Mutations in a minibinder against a DUF4911 domain-containing protein

The target is a DUF4911 domain-containing protein from Desulfobulbaceae.

Target sequence: MKPNLNTLDQLFLRISEEKFHYLKSILEGYDNFGVLTSCPEKHGVVVLRFSPGLKKEILELLGSLSEVLKKH

Starting binder sequence: LHRLYKPSDVDFKKLESLIAEIASIGGEDSSEARAARRRYNLFYLSVEAFEEEELSESEIAYVQRRFDEFVAIFKSLIAKAKAKAAAAQ

Predicted structure:
Amino acid sequence: MKPNLNTLDQLFLRISEEKFHYLKSILEGYDNFGVLTSCPEKHGVVVLRFSPGLKKEILELLGSLSEVLKKH
Amino acid sequence: LHRLYKPSDVDFKKLESLIAEIASIGGEDSSEARAARRRYNLFYLSVEAFEEEELSESEIAYVQRRFDEFVAIFKSLIAKAKAKAAAAQ
């Protein structure tokens, strides 16, 4: 039996505001993939909060987008 | 041991050596090598979220956990590349 972690997992990313809106629109198309918010205390940092059970899928999706998300 | 842990202390060279191993087995343009580079970019963006200053205890735990996760992913990609190379024999 896998451990059931009640707390959401977090992934912090430094991406531009344009890429934040891009990633947010993509995540909304997948329903229940998590909540993406900007970090008000750290300019250019976003936080994706997601269920630990979706970690593999989240990492696969974000990996496929990583080149687009990378800063100039 | 000193507790002066900063984002620049992350062992990116270990990740890069694992990517090089994947590429040496499957080729620079193999699906495994491309997947590894994409995961490396993602991890880099995650570490870049932290300023070059001393990390808190919780930030160290976060970065270490992510690092260990990505090492495990790269090791699985090595195994996958080896299996494909063996099947091609």
């Amino acid at each position: 039996m896998k451990p059931n972690l009640n707390t959401l997992d977090q992934l912090f990313l430094r991406i531009s505001e344009e890429k934040f809106h891009y990633l947010k629109s993509i995540l909304e198309g997948y329903d229940n993939f998590g909540v993406l918010t900007s970090c008000p205390e750290k300019h250019g940092v976003v936080v994706l909060r997601f269920s630990p059970g979706l970690k593999k899928e989240i990492l696969e999706l974000l990996g496929s987008l990583s080149e687009v998300l990378k800063k100039h | 041991l000193h507790r002066l842990y900063k984002p620049s202390d992350v062992d990116f060279k270990k990740l890069e050596s694992l990517i090089a191993e994947i590429a040496s087995i499957g080729g620079e343009d193999s699906s495994e090598a491309r997947a590894a580079r994409r995961r490396y970019n993602l991890f880099y963006l995650s570490v870049e979220a932290f300023e070059e200053e001393e990390l808190s205890e919780s930030e160290i735990a976060y970065v270490q956990r992510r690092f260990d996760e990505f090492v495990a992913i790269f090791k699985s990609l090595i195994a996958k590349a080896k299996a494909k190379a063996a099947a091609a024999q």

All structures and binding outcomes here come from a model, and none has been measured.

The first mutant of the binder carries p.Leu42Arg, p.Leu45Tyr and p.Glu69Leu, and is predicted to be severely damaging. In the parent sequence, Leu42 rests against target Leu59 and Leu62, Leu45 meets target Leu69 and Lys70, and Glu69 forms a salt bridge with target Lys55. The model cannot place the mutant reliably, so its contacts are unknown. Burying arginine's charge among leucines is a plausible cause, though the mutations are not separated.

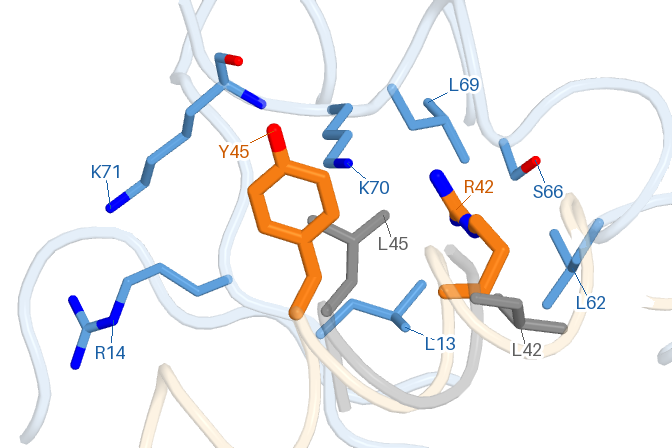
Binder p.Leu42Arg and p.Leu45Tyr are overlaid on the parent pose, with old side chains gray, new ones orange, and target residues, including Arg14, Leu62 and Lys70, blue. The close-ups each come from a single predicted structure, whose polar contacts are dashed; the text goes by what most predictions agree on, which may be fewer bonds.

On its own, p.Ala49Phe is strongly disfavored by the calculation. The alanine methyl sits against Phe12, Leu13 and Val45 on the target's strands. With phenylalanine no dependable complex emerges, which suggests that the ring is too large for this space.

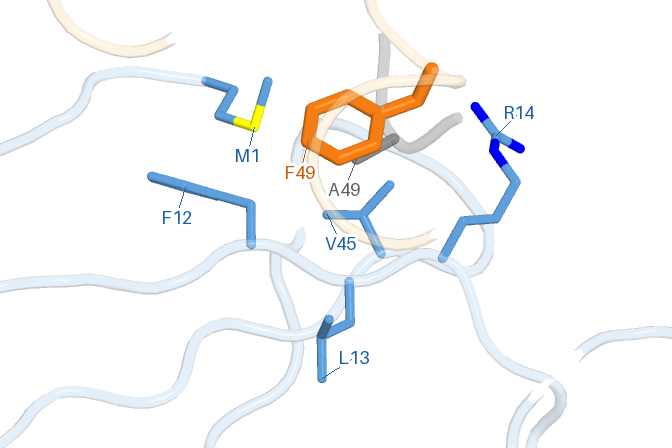
Binder p.Ala49Phe is shown with target Phe12, Leu13, Arg14 and Val45.

Together, p.Arg39Leu and p.Arg65Tyr are predicted to boost binding. In binder helix 2, position 39 trades contact with target Glu60 for a nonpolar contact with target Leu59. In helix 3, Arg65 pairs with target Asp9 but lies near the like charge of target Lys55, whereas Tyr65 hydrogen-bonds to that lysine and leans on target Lys2 and Pro3. Better hydrophobic packing or reduced repulsion could explain the gain. This mutant becomes the parent sequence.

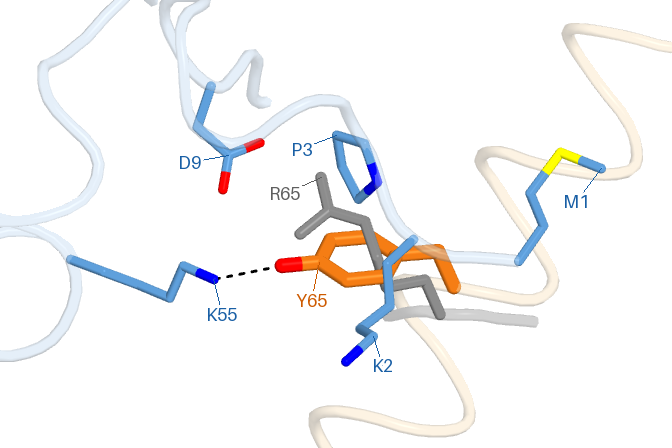
Binder p.Arg65Tyr is shown with target Lys2, Pro3, Asp9 and Lys55.

With p.Arg38Gly, the design is more likely to bind, by the model. This helix 2 position gives up contacts with target Gly63 and Ser64 but keeps its backbone hydrogen bond to target Ser66. No new contact explains the improvement, although a long arginine may fit awkwardly so near the target helix. Gly38 is carried forward.

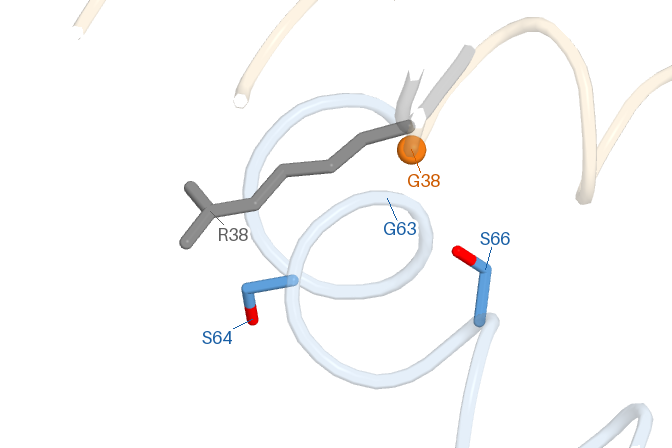
Binder p.Arg38Gly is shown with target Gly63, Ser64 and Ser66.

The mutation p.Glu48Met is predicted to be harmless, with no clear benefit. Either residue lies against target Arg14 and hydrogen-bonds to it through the binder backbone, so the negative charge appears dispensable. Binder Asn41 also gains a hydrogen bond to target Ser66. The parent sequence keeps Glu48.

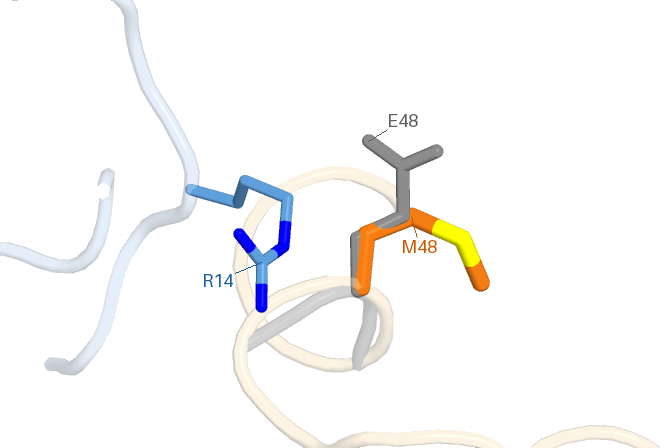
Binder p.Glu48Met is shown beside target Arg14.

The combination of p.Glu51Asp, p.Val63Leu and p.Ser76Glu is predicted to be advantageous. In the parent sequence, loop residue Glu51 only grazes target Arg14, while the shorter Asp51 forms a salt bridge with it. In helix 3, position 63 makes no lasting target contact before or after, and Glu76 comes just within reach of target Lys56. The salt bridge is the most visible explanation, but no mutant isolates it. All three mutations enter the parent sequence.

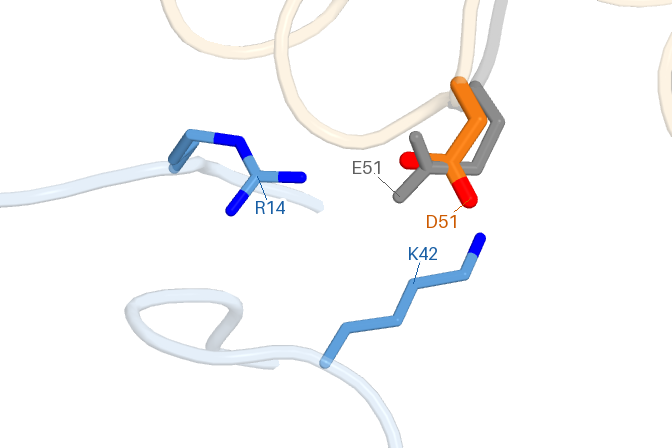
Binder p.Glu51Asp is shown with target Arg14 and Lys42.

Introducing p.Leu42His is predicted to diminish binding sharply. Leu42 nestles among target Leu13, Leu59, Leu62 and Gly63, where a strand meets the helix, and the histidine mutant has no trustworthy placement. A flat, polar ring probably fills this oily patch poorly and finds few partners for its nitrogens. Leu42 stays.

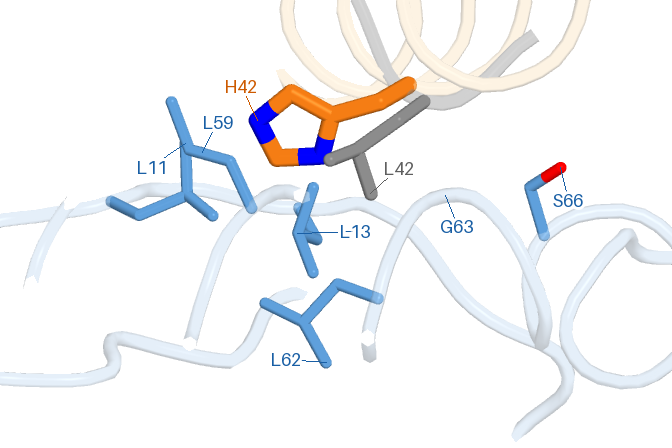
Binder p.Leu42His is overlaid on the parent pose among target Leu13, Leu59, Leu62 and Gly63.

The reversion p.Tyr65Arg is predicted to be tolerated, with little net change. Tyrosine's contact with target Pro3 and hydrogen bonds to target Asp9 and Lys55 give way to a salt bridge with that aspartate. The even trade hints that Leu39 mattered more in the earlier double mutant, although the background has since changed. Tyr65 is retained.

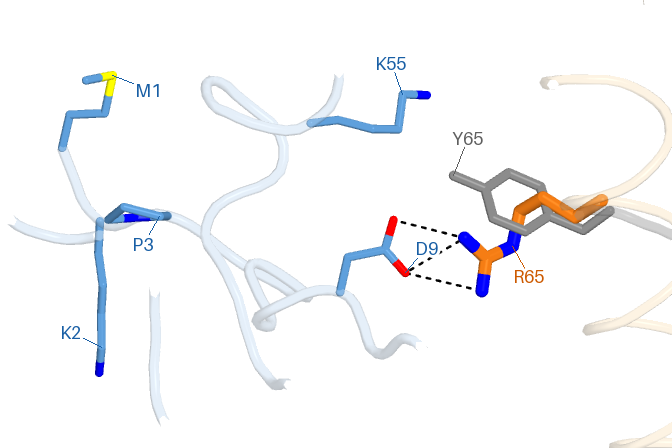
Binder p.Tyr65Arg is shown with target Pro3, Asp9 and Lys55.

A mutant with p.Gly38Asn, p.Ala49Ile and p.Glu69Met is about as likely to bind as the parent sequence, by the model. Asn38 touches target Gly63 in place of the hydrogen bond to target Ser66. Ile49 keeps alanine's contacts and adds target Arg14, while Met69 swaps a salt bridge for packing against target Lys55 and Leu59. Binder Phe50 and Phe70 lose their contacts with target Phe12 and Leu59, so gains and losses may cancel. None of the mutations is kept.

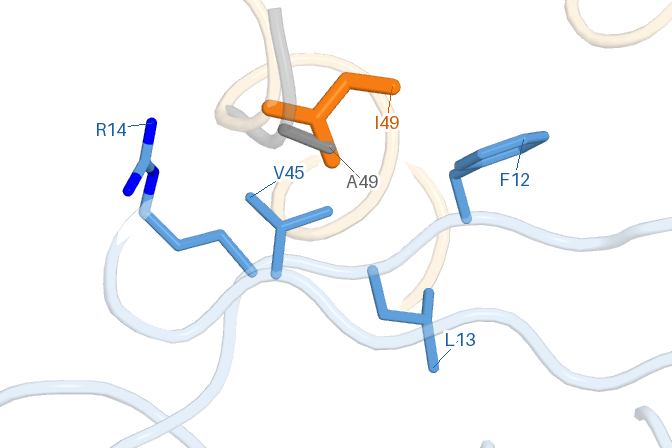
Binder p.Ala49Ile is shown with target Phe12, Leu13, Arg14 and Val45.

The calculation disfavors the pair p.Tyr65His and p.Arg66Ile. Arg66 ties helix 3 to a target strand through a salt bridge with Asp9, a hydrogen bond to the Gln10 backbone and contact with Leu11. Ile66 touches only target Leu8, and His65 moves to target Asn6, Thr7 and Leu8. Since position 65 accepts another residue, losing the polar bonds of Arg66 is the likelier cause, though this is not isolated. The parent sequence stands.

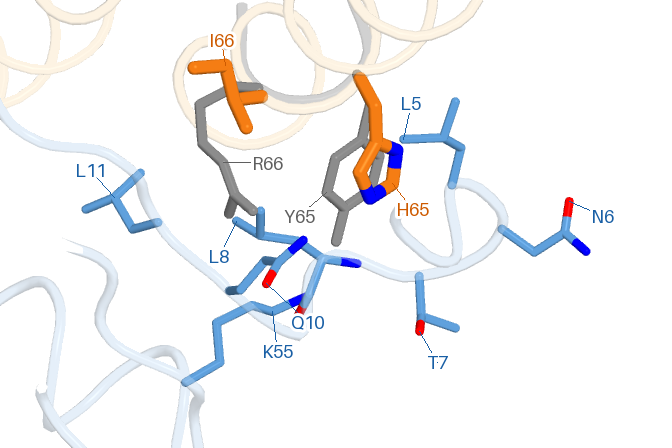
Binder p.Tyr65His and p.Arg66Ile are shown with target Asn6, Thr7, Leu8, Gln10 and Leu11.

Combining p.Ala49Val with p.Glu69Asp is predicted to be neutral. Val49 adds contact with target Arg14, as isoleucine does, and Asp69 preserves both the salt bridge to target Lys55 and the nearness to negatively charged target Asp9. Binder Phe50 again loses target Phe12, and Asp51 loses its salt bridge, perhaps offsetting the added packing. Neither mutation is adopted.

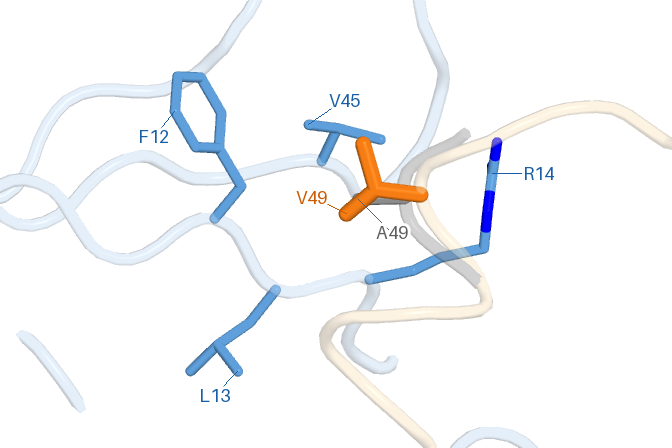
Binder p.Ala49Val is shown with target Phe12, Leu13, Arg14 and Val45.

The mutant carrying p.Leu42Ser and p.Ala49Leu is far less likely to bind, by the model, and is dropped. It yields no reliable complex to inspect. Serine would leave the hydrophobic patch around target Leu59 and Leu62 largely unfilled. Leucine, which branches farther from the backbone than valine or isoleucine, may fit badly against target Phe12 and Val45. Either could be responsible.

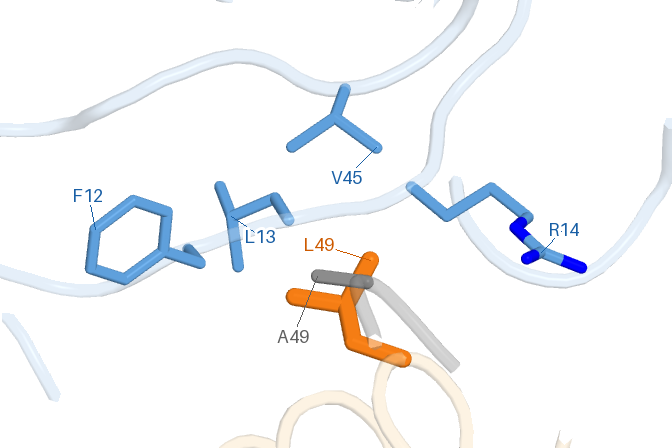
Binder p.Ala49Leu is shown with target Phe12, Leu13, Arg14 and Val45.

Pairing p.Leu39Met with p.Ser46Glu is predicted to be very harmful. Met39 maintains the contact with target Leu59, but Glu46 loses serine's hydrogen bond to the target Phe12 backbone and only brushes the strand. Binder Leu42 also loses contact with target Leu13 and Gly63. The contacts point toward position 46, where a longer, charged side chain may disturb the seating of helix 2. The parent sequence is unchanged.

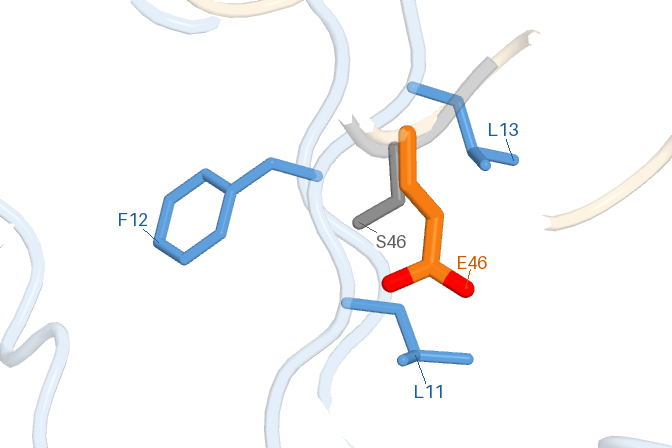
Binder p.Ser46Glu is shown with target Leu11, Phe12 and Leu13.

The calculation neither favors nor disfavors p.Ala61Gly. Ala61, in helix 3, makes only glancing contact with target Met1, and glycine has no steady contact, so little seems to be at stake. Alanine remains.

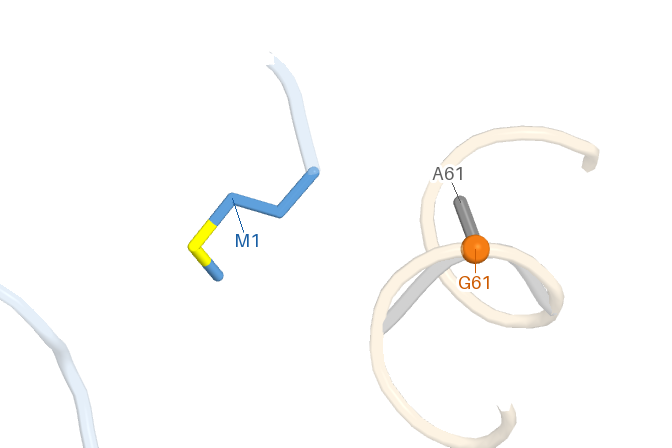
Binder p.Ala61Gly is shown near target Met1.

The mutations p.Ser46Asn and p.Tyr65Lys are predicted to be tolerated, without a gain. Unlike glutamate, the neutral Asn46 preserves the hydrogen bond to the target Phe12 backbone, and it also rests against target Leu11. Lys65 replaces tyrosine's contacts with a salt bridge to target Asp9, much as arginine does. Neither is carried forward.

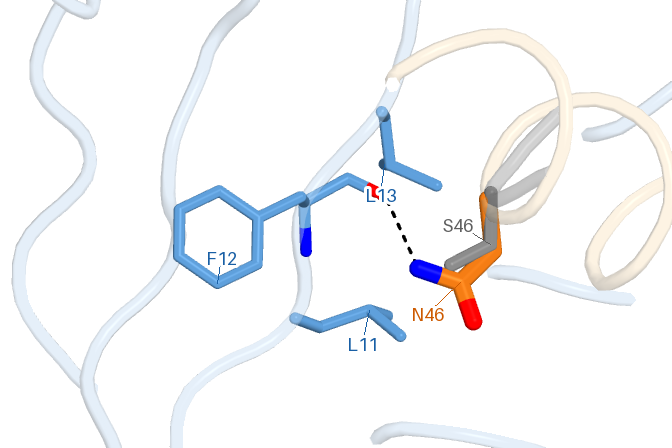
Binder p.Ser46Asn is shown with target Leu11, Phe12 and Leu13.

Taken together, p.Leu45His, p.Ala49Leu and p.Phe50Tyr are predicted to diminish binding greatly. In the parent sequence, Leu45 shares a backbone hydrogen bond with target Arg14 and lies against target Ser66 and Lys70, while Ala49 and Phe50 meet target Phe12. The model finds no convincing arrangement for the mutant, which is discarded. Both Leu49 and replacement of Leu45 occur in other strongly disfavored mutants, but neither is tested alone.

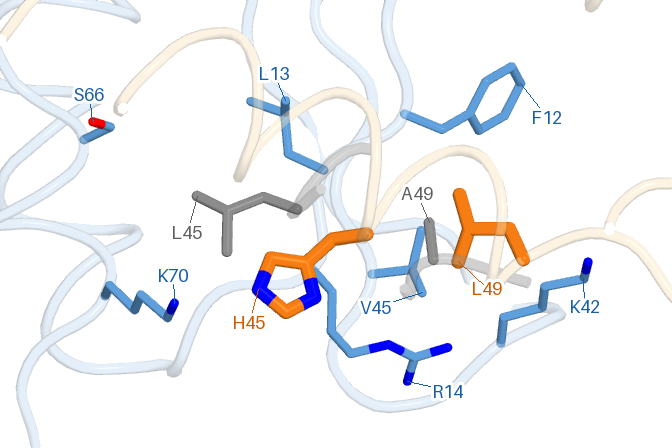
Binder p.Ala49Leu and p.Leu45His are shown with target Phe12, Arg14, Val45, Ser66 and Lys70.

The best design carries p.Arg38Gly, p.Arg39Leu, p.Glu51Asp, p.Val63Leu, p.Arg65Tyr and p.Ser76Glu. The calculation favors it by a wide margin over the start and models its interface with confidence.

Final binder sequence: LHRLYKPSDVDFKKLESLIAEIASIGGEDSSEARAARGLYNLFYLSVEAFDEEELSESEIAYLQYRFDEFVAIFKELIAKAKAKAAAAQ

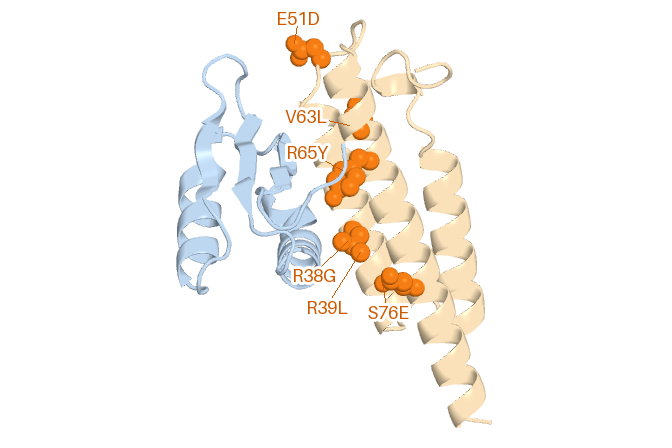
The final complex has the target in pale blue and the binder in pale orange, with side chains that differ from the start as orange spheres.

Against this target, the predictions favor a hydrophobic center. Binder Leu42 fills the patch formed by target Leu13, Leu59, Leu62 and Gly63, with binder Leu39 and Phe70 also covering target Leu59, and binder Leu45 lying alongside. Glycine is preferred over arginine at binder position 38. Position 49 suits alanine, with valine or isoleucine tolerated in the combinations tried.

Along the target strand from Asp9 to Arg14, the predictions favor polar partners on the binder: a small, neutral hydrogen-bonding residue such as serine or asparagine at 46, and arginine at 66. Binder Tyr62, never varied, and Asp51 also engage this strand, while positions 48, 61, 65 and 69 allow some variety. The calculation argues most directly against histidine at 42 and phenylalanine at 49. Combined mutants also suggest avoiding other polar or charged residues at 42, aromatic rings at 45, glutamate at 46, leucine at 49 and loss of Arg66.